Reading a two-helix binder against an Aureobasidium pullulans protein

A tryptophan sits in a helix of our target, a transcription factor domain-containing protein from Aureobasidium pullulans, with a leucine and a phenylalanine close by. Facing them is a 63-residue minibinder. Every structure here is a computed model, and the effect of each mutation is inferred from those models, with nothing measured.

The target: MSAPKTWSDYQMSFSKVSLICPIDVERVKTRWLEAFAPDLERRPKVLSPGVTFFTLTTLRSWPRMLTQSGTGSPPFIHPSQLWNSDYPPPLARCVNMAHMWANQVSGGEDIVRETILREAQALFELDGSSSSNDMGRLATLQAYLLLCLMLLPSSPDEPMSMPQQVKINLQELTARSAKDGLLCPAEQSGSRPDHLSWILAEAKRRTLYAVYMFDDVVNTLNEMPCVLGDELGILPMTCSKMLWLGCSSQETWEEQYNANLAAGKHLRLEELWMHPGDEKTRKRRERWLAAVDEFGLMIYAVASITQLH

The starting binder: NLLDQYKVVYKKSEKLADEQRELIKEAKNKKDKERYKKYLKKLQKRLKKLSKKIKELEEEEKK

A model of the two together, with the target as the first chain:
């Protein structure tokens, strides 16, 4: 079968994908409220200054990738979302914003900021007024997230200029995407999903994890408590680097996926919070860590802080 | 300490509530206006819980 030739063709290739949502989407939608009234029974999360700087710097690097050839894509955008060296319409608009943002001159920061805010609002309104399919909704969410990342300060010492409503809107878009599903039925039963279903599910989960790490950084920079995202605990952790980036064909992907199935069940996010003394969990984490990309390592670093305190 | 942390959270919550009130005033359509009102209502419930917790902790310090 030939590759899709238009954004519309690409979206239609996912029209028969059916995903399940095993988490409470309402908790994703209202996560912003948890930061304002943390309860003692929730396990608070504290990011050290070093982890905060690392996470902030890494998050800001993702929209910068849009301005540079040869650096790859943000880790939540699957290579198949690109064709003819171009991003689809929602993400293509982010490329233009990223160039403006990356090349802004001293004194022009307010104009760039207002342009980014205007574009973010337009994306939110577009999603709310259309019945886009799952892949189209994902592309809009990914674009919105990238705009949010451009609004982060360049250092922890700079004032946060992002209106809180922007973050609330991001969480609402994320909840809408999650409601359409986050997991292939085959992943739940321990068998290999079809390739397109897996691409969509994995990209959606990666985007969700990025939104949660963004929330952690924003709360930390605003001197607000971070709250453990235990509502995500049953979700699969990110796949191996090979599955995400190293497979040039469906046949190669199938071979690699089957090999991974033979090695055991996928690691769940909640297994990163379990006590290190649990031998079985420790071995599962070590196997996962040996295979992941930098994005997986970042999630591990941010998630495991709770375990160290 | 814990009391200081709750006071910071309360102050930030008040600022967010003010932001929601401005959005309600400036809303372009009924759907957005109702969405912002719903957010403000949820936040106001959190402010009440925070105020009660702060008052409890302040009374404990007076011993």
């Amino acid at each position: 079968m030939s590759a899709p030739k238009t954004w519309s063709d690409y979206q239609m290739s996912f029209s028969k994908v059916s995903l399940i949502c095993p988490i409470d989407v309402e908790r994703v939608k209202t996560r912003w409220l948890e930061a304002f009234a943390p309860d003692l029974e929730r396990r608070p999360k504290v990011l050290s200054p070093g982890v905060t700087f690392f996470t902030l710097t890494t998050l800001r690097s993702w929209p910068r990738m849009l301005t540079q050839s040869g650096t790859g894509s943000p880790p939540f955008i699957h290579p198949s979302q690109l064709w003819n060296s171009d991003y689809p319409p929602p993400l293509a608009r982010c490329v233009n914003m990223a160039h403006m943002w990356a090349n802004q001159v001293s004194g022009g920061e307010d104009i760039v900021r207002e342009t980014i805010l205007r574009e973010a609002q337009a994306l939110f309104e577009l999603d709310g007024s259309s019945s886009s399919n799952d892949m189209g909704r994902l592309a809009t969410l990914q674009a919105y997230l990238l705009l949010c990342l451009m609004l982060l300060p360049s250092s922890p010492d700079e004032p946060m200029s992002m209106p809180q409503q922007v973050k609330i809107n991001l969480q609402e878009l994320t909840a809408r995407s999650a409601k359409d599903g986050l997991l292939c039925p085959a992943e739940q039963s321990g068998s290999r999903p079809d390739h397109l279903s897996w691409i969509l599910a994995e990209a959606k989960r990666r985007t969700l994890y990025a939104v949660y790490m963004f929330d952690d950084v924003v709360n930390t920079l605003n001197e607000m408590p971070c709250v453990l995202g235990d509502e995500l605990g049953i979700l699969p952790m990110t796949c191996s680097k090979m599955l995400w980036l190293g497979c040039s064909s469906q046949e190669t992907w199938e071979e690699q996926y089957n090999a991974n199935l033979a090695a055991g069940k996928h690691l769940r996010l909640e297994e990163l919070w379990m006590h290190p003394g649990d031998e079985k969990t420790r071995k599962r984490r070590e196997r996962w860590l040996a295979a992941v990309d930098e994005f997986g390592l970042m999630i591990y670093a941010v998630a495991s802080i709770t375990q160290l305190h | 300490n814990l009391l200081d942390q709750y006071k910071v959270v309360y102050k930030k919550s008040e600022k967010l509530a003010d932001e929601q009130r401005e959005l309600i005033k400036e809303a372009k359509n009924k759907k957005d206006k109702e969405r912002y009102k719903k957010y403000l209502k949820k936040l106001q419930k959190r402010l009440k819980k925070l105020s009660k917790k702060i008052k409890e902790l302040e009374e404990e310090e007076k011993k």

The binder's first helix lies across the target's W32, F36, Q164, Q165 and M224. Its second helix also meets W32 and F36, along with L33, I168 and several polar residues. Each step mutates the parent sequence, meaning the best design so far, and is compared with it.

1. Can you tell me whether V8R with S13A improves or worsens predicted binding? The pair improves it. Both sit in the first helix, where position 8 only grazes the target's E223 before and after, and position 13 keeps resting against F36. The binder's L16 picks up target I168, while its R35 loses a salt bridge to E172. Alanine may suit an aromatic neighbour and a helix better than serine does, but we cannot divide the credit. Both mutations enter the parent sequence.

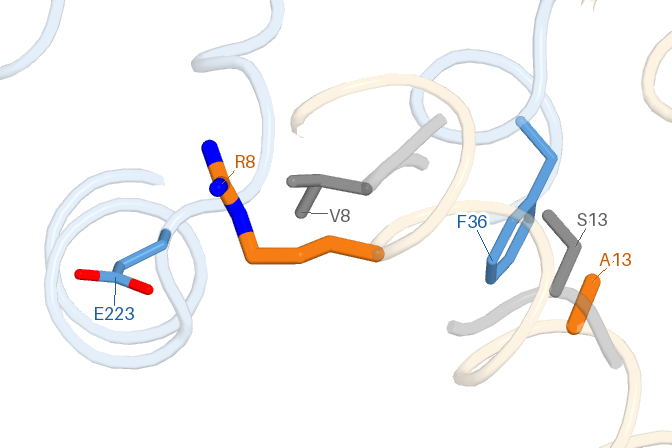
V8R and S13A are shown with target F36 and E223, with old side chains in gray, new ones in orange and target residues in blue. Only one of the repeated predictions is pictured each time, with dashes for its possible hydrogen bonds; the discussion ignores those that don't recur across predictions.

2. How does the A13R variant fare against the parent sequence? It is predicted to fare far worse. Alanine lay against the target's F36, whereas arginine leaves that ring, hydrogen bonds to the backbone of W32 and touches M224. The binder's Y6 also loses its hydrogen bond to the backbone of target P38. A long side chain probably cannot fit here without disturbing the helix's seating, so A13 stays.

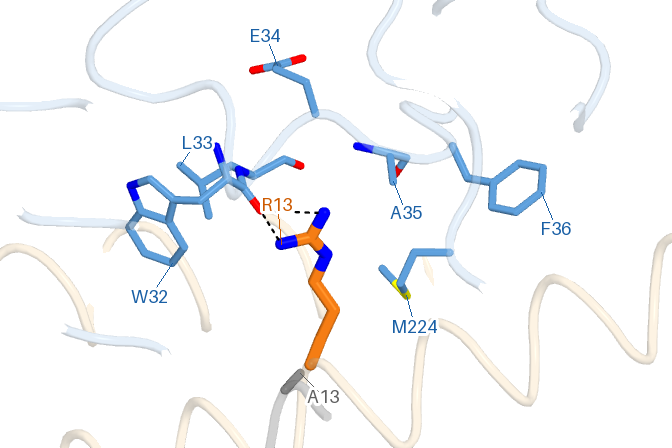
A13R is shown with target W32, F36 and M224.

3. Is modelled binding enhanced by R46T? No, it is essentially unaltered. In the second helix, arginine touches the target's L33 and F36, and the shorter threonine reaches only F36. In this parent sequence, the contact with L33 seems dispensable. With nothing gained, R46 remains.

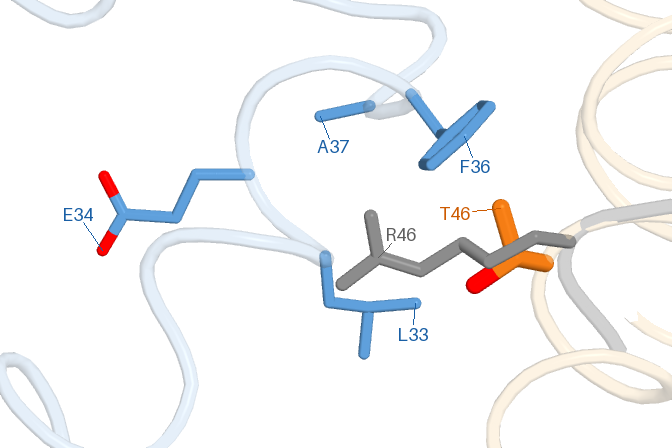
R46T is shown with target L33, E34, F36 and A37.

4. If the Q20F variant were made, would it lose grip on the target? No, its grip is expected to tighten. Glutamine in the first helix hydrogen bonds to the target's Q165, while phenylalanine settles against W32 and I168. Covering these hydrophobic side chains is plausibly worth more than a polar bond for which water can compete. The gain comes even though the binder's K53 loses a salt bridge to target E41, and F20 joins the parent sequence.

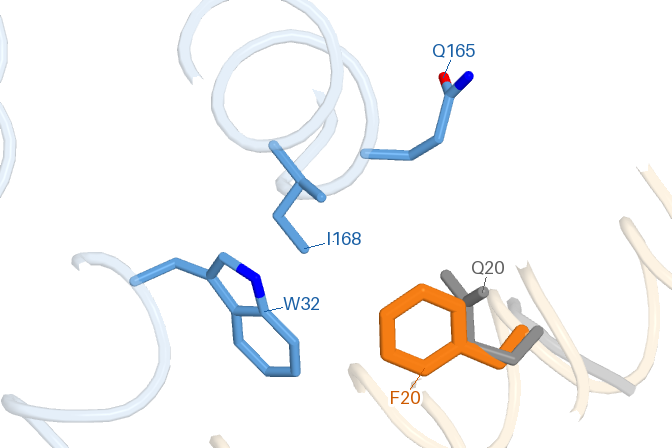
Q20F is shown with target W32, Q165 and I168.

5. Could R46Q with K49F cost the binder some of its grip? Yes, the predicted grip loosens. In this parent sequence, R46 hydrogen bonds to the backbone of the target's L33 and lies along L33, F36 and A37. Glutamine gives up the hydrogen bond and F36. One turn along the second helix, lysine rested on target P38, but phenylalanine only brushes A37 and P38. Either change could be responsible, and neither is kept.

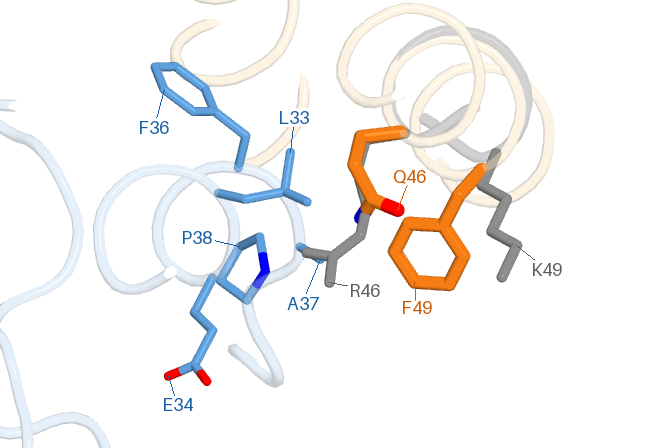
R46Q and K49F are shown with target L33, F36, A37 and P38.

6. Does the variant with K42E and L43A enhance binding? No, it reduces predicted binding. Lysine in the second helix forms a salt bridge with the target's E26 and leans on L33. Glutamate, which shares the charge of E26, loses the bridge and scarcely reaches W32 and L33. Next door, leucine touched F36, while alanine holds no lasting contact. Lost charge pairing and lost hydrophobic cover could each contribute, and we drop both mutations.

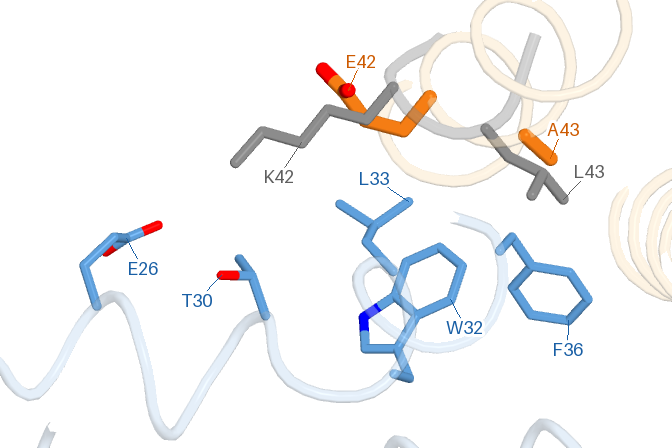
K42E and L43A are shown with target E26, W32, L33 and F36.

7. Does R46I improve or worsen the modelled binding? It worsens it. Isoleucine keeps the target's L33 and F36 but loses A37 and the backbone hydrogen bond, and the binder's L43 slips off F36. It is tempting to call arginine essential, yet threonine was tolerated before F20 arrived. The cost may depend on the replacement or on the parent sequence, and the contacts do not settle which. We keep R46.

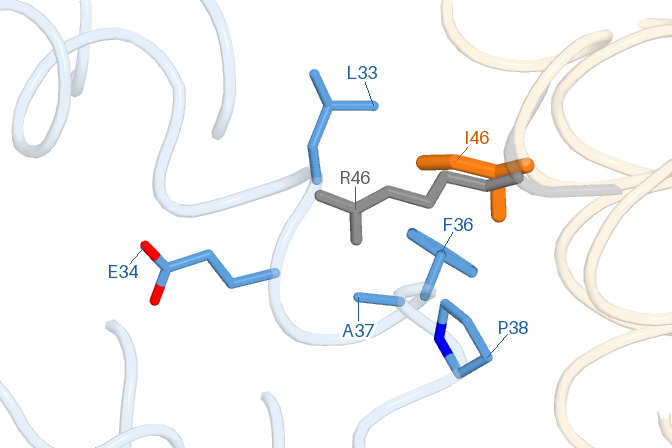
R46I is shown with target L33, F36 and A37.

8. How does L16V fare against the target, compared with the parent sequence? It fares better in the prediction. Leucine, midway along the first helix, touches the target's W32, F36, Q164 and I168, while valine touches only Q164. Meanwhile, the binder's E19 and F20 gain contact with Q164, and its V9 reaches L40. Perhaps the smaller side chain lets the helix settle more comfortably now that bulky F20 is one turn away. V16 is carried forward.

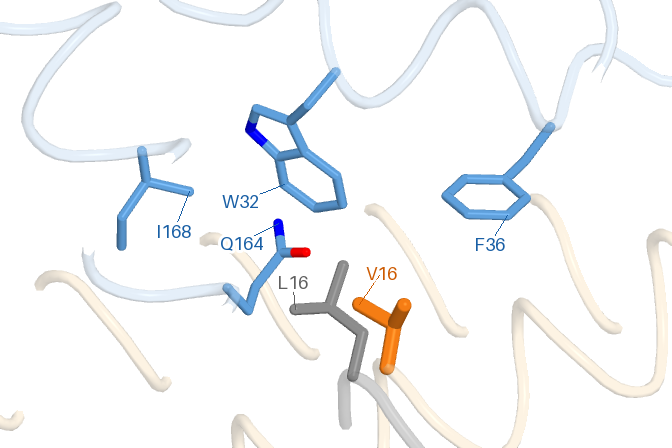
L16V is shown with target W32, F36, Q164 and I168.

9. Is binding enhanced by Q5L? No, the model leaves it essentially unaltered. Near the start of the first helix, glutamine touches the target's L40, and leucine touches P44 instead. The binder's V9 also lets go of L40. This looks like an even trade among contacts with a target loop, and Q5 stays.

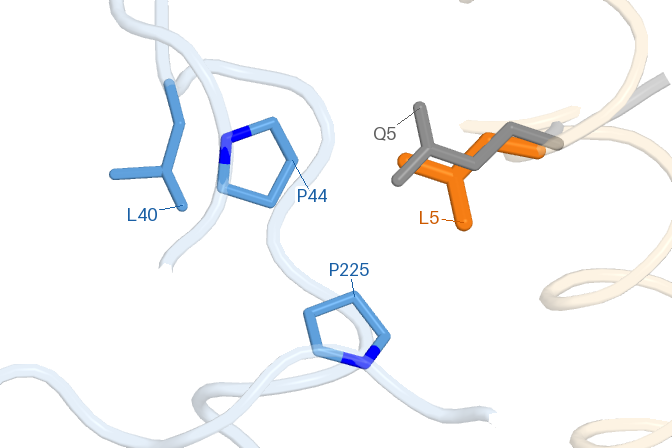
Q5L is shown with target L40, P44 and P225.

10. Would a Y6F variant lose grip on the target? No, its grip is expected to stay about the same. This first-helix tyrosine lies against the target's P38 and L40, hydrogen bonding to their backbones and to E41. Phenylalanine, lacking the hydroxyl, keeps only the contact with P38. Those bonds apparently add little overall, perhaps because water serves the loop equally well. The parent sequence retains Y6.

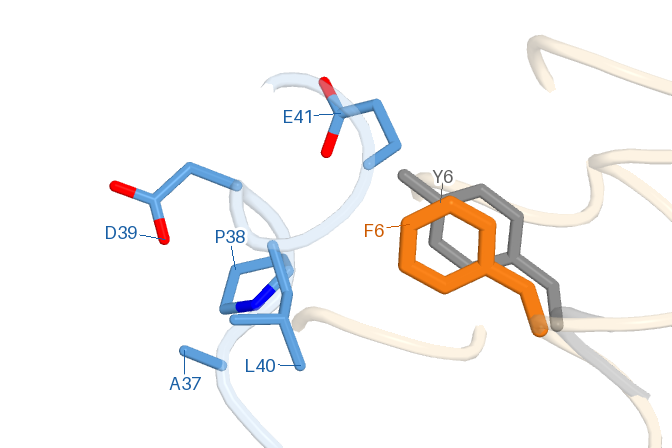
Y6F is shown with target P38, L40 and E41.

11. Could Y6F together with F20K cost the binder some grip? Yes, the predicted grip loosens greatly. F6 rests on the target's P38 and L40 without tyrosine's hydrogen bonds. K20 trades phenylalanine's contacts with W32, Q164 and I168 for a hydrogen bond to Q165, and the binder's Y36 loses Q165 and I168. Since Y6F alone was neutral, F20K is the likely cause. Like the original glutamine, lysine turns to Q165 and leaves the hydrophobic patch. Neither mutation is adopted.

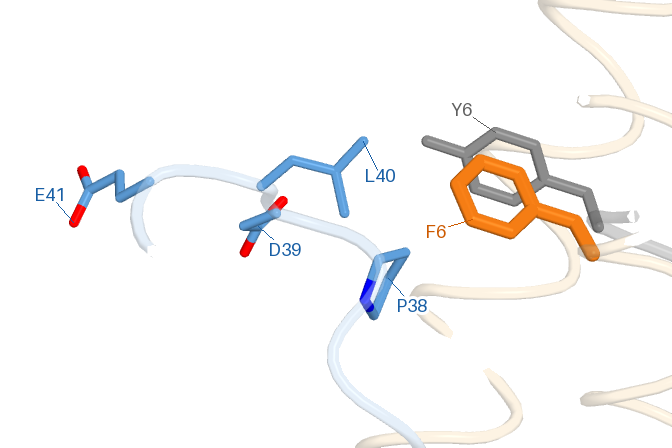
Y6F is shown with target P38, D39, L40 and E41.

12. Does L23F enhance binding to the target? No, it is predicted to reduce it. Late in the first helix, both leucine and phenylalanine lie against the target's Q165, so the ring finds no new partner. The binder's E19 and Y6 lose hydrogen bonds to the backbones of target Q164 and L40, respectively. The extra bulk may nudge the helix out of place, and L23 remains.

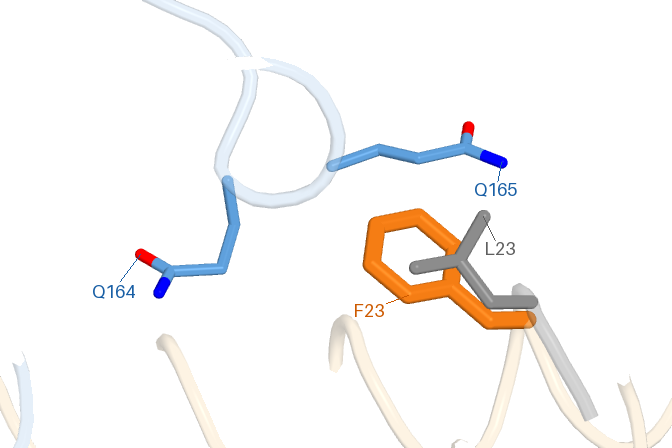
L23F is shown with target Q164 and Q165.

13. Can you tell me whether K42Q improves or worsens binding? Neither; it looks neutral in the model. Glutamine keeps lysine's contact with the target's L33 but loses the salt bridge to E26, and the binder's R46 loses its bridge to E34. These charge pairs thus seem optional, which suggests that the earlier K42E and L43A variant suffered from the negative charge, the shortened leucine, or both. K42 stays.

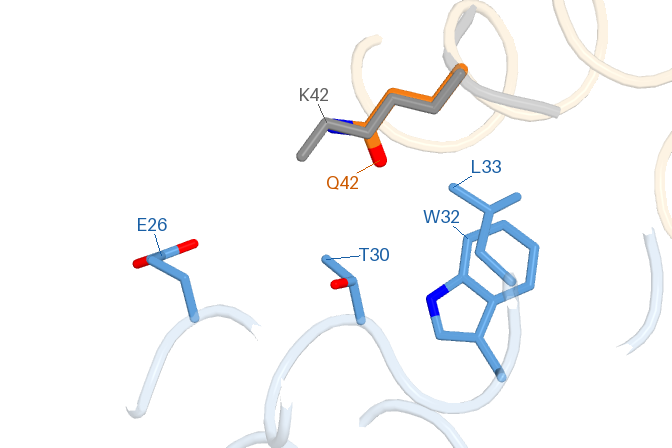
K42Q is shown with target E26, W32 and L33.

14. How does the variant with L2D and Y39F fare against the parent sequence? It is predicted to fare about equally. At the binder's tip, leucine touched the target's E41, while aspartate has no persistent partner. In the second helix, phenylalanine sits against W32 and I168 just as tyrosine did, so the ring seems to matter more than its hydroxyl. The salt bridges to target E26 and E34 disappear again without evident cost. The parent sequence is unchanged.

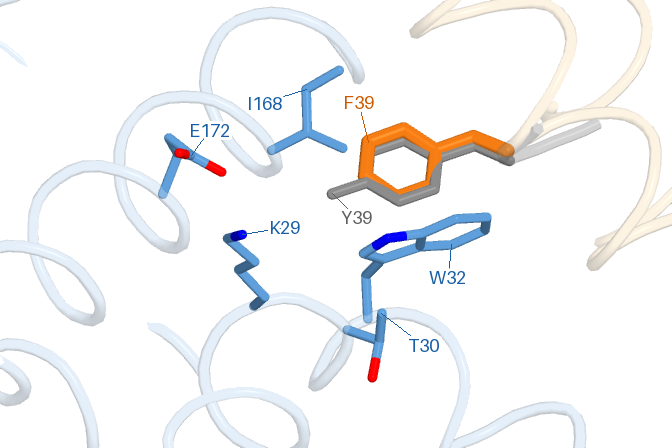
Y39F is shown with target W32, I168 and E172.

15. Is predicted binding enhanced by R35H? No, it is greatly diminished. Early in the second helix, arginine lies along the target's I168 and hydrogen bonds to its backbone and to N169. Histidine, shorter and mostly uncharged, sustains none of this. Far away, the binder's Y6 loses its backbone bonds to target P38 and L40, hinting that arginine's reach helps position the whole binder. R35 is retained.

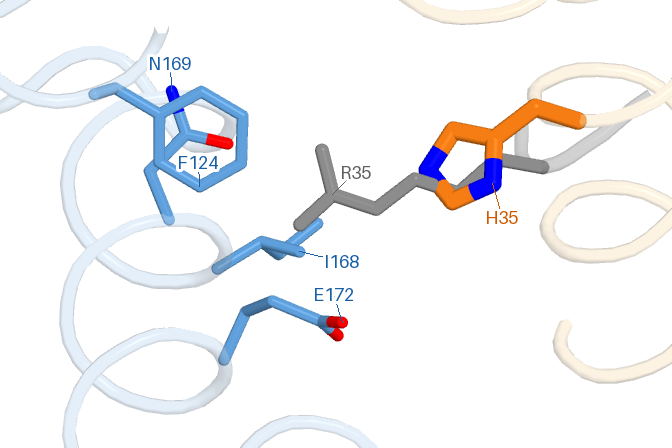
R35H is shown with target F124, I168, N169 and E172.

16. If the A13Y variant were made, would it lose grip? Yes, its grip is expected to loosen. Tyrosine keeps alanine's contact with the target's F36, adds W32 and M224, and hydrogen bonds to the backbone of W32. Yet the binder's Y6 comes away from target P38 and loses its bond to the backbone of L40. As with arginine here, a large side chain probably props the first helix out of position, so A13 stays.

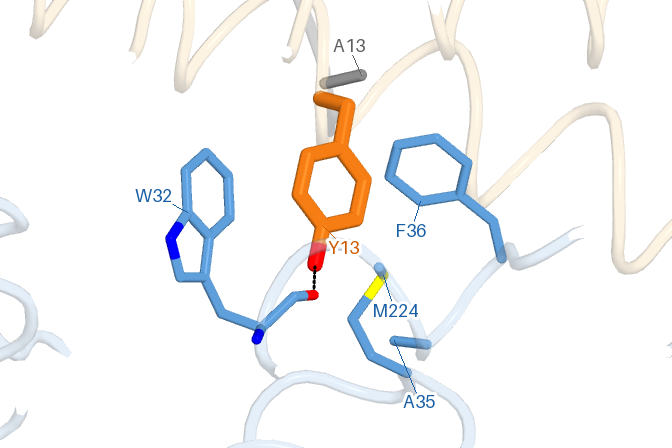
A13Y is shown with target W32, F36 and M224.

The best design overall carries V8R, S13A, L16V and Q20F. It is predicted to bind far better than the starting binder, with a confidently modelled interface.

Its sequence: NLLDQYKRVYKKAEKVADEFRELIKEAKNKKDKERYKKYLKKLQKRLKKLSKKIKELEEEEKK

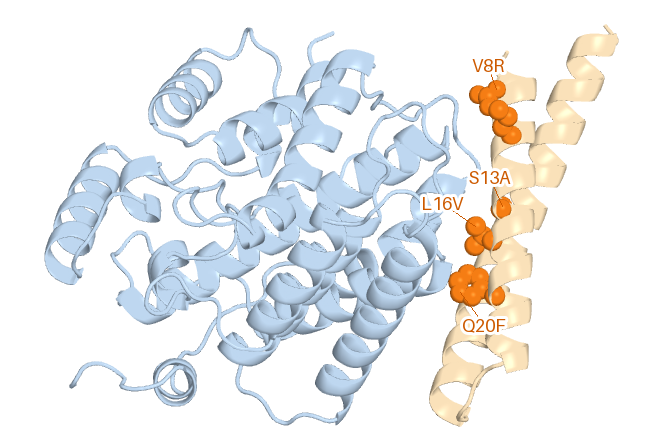
The whole final complex is shown with the target in pale blue, the binder in pale orange and the side chains that differ from the start as orange spheres.

What does this target want from a binder? The predictions favor hydrophobic cover over its W32, L33, F36 and I168. That means an aromatic ring at binder position 20, supported by a ring at 39, with or without a hydroxyl, and by the leucine at 43, though that leucine is never tested alone. They also favor arginine at 35, long enough to hydrogen bond to the target's I168 and N169. Arginine is the safer choice at 46, although threonine is tolerated in an earlier parent sequence.

Around F20, the predictions favor modest size: alanine at 13, valine at 16 and leucine at 23. They argue against bulk at 13 or 23, a polar side chain at 20 and histidine at 35. Positions 2 and 5, the hydroxyl of Y6 and the salt bridge from K42 look more forgiving. On this surface, a side chain's fit appears to count for more than how many neighbours it touches.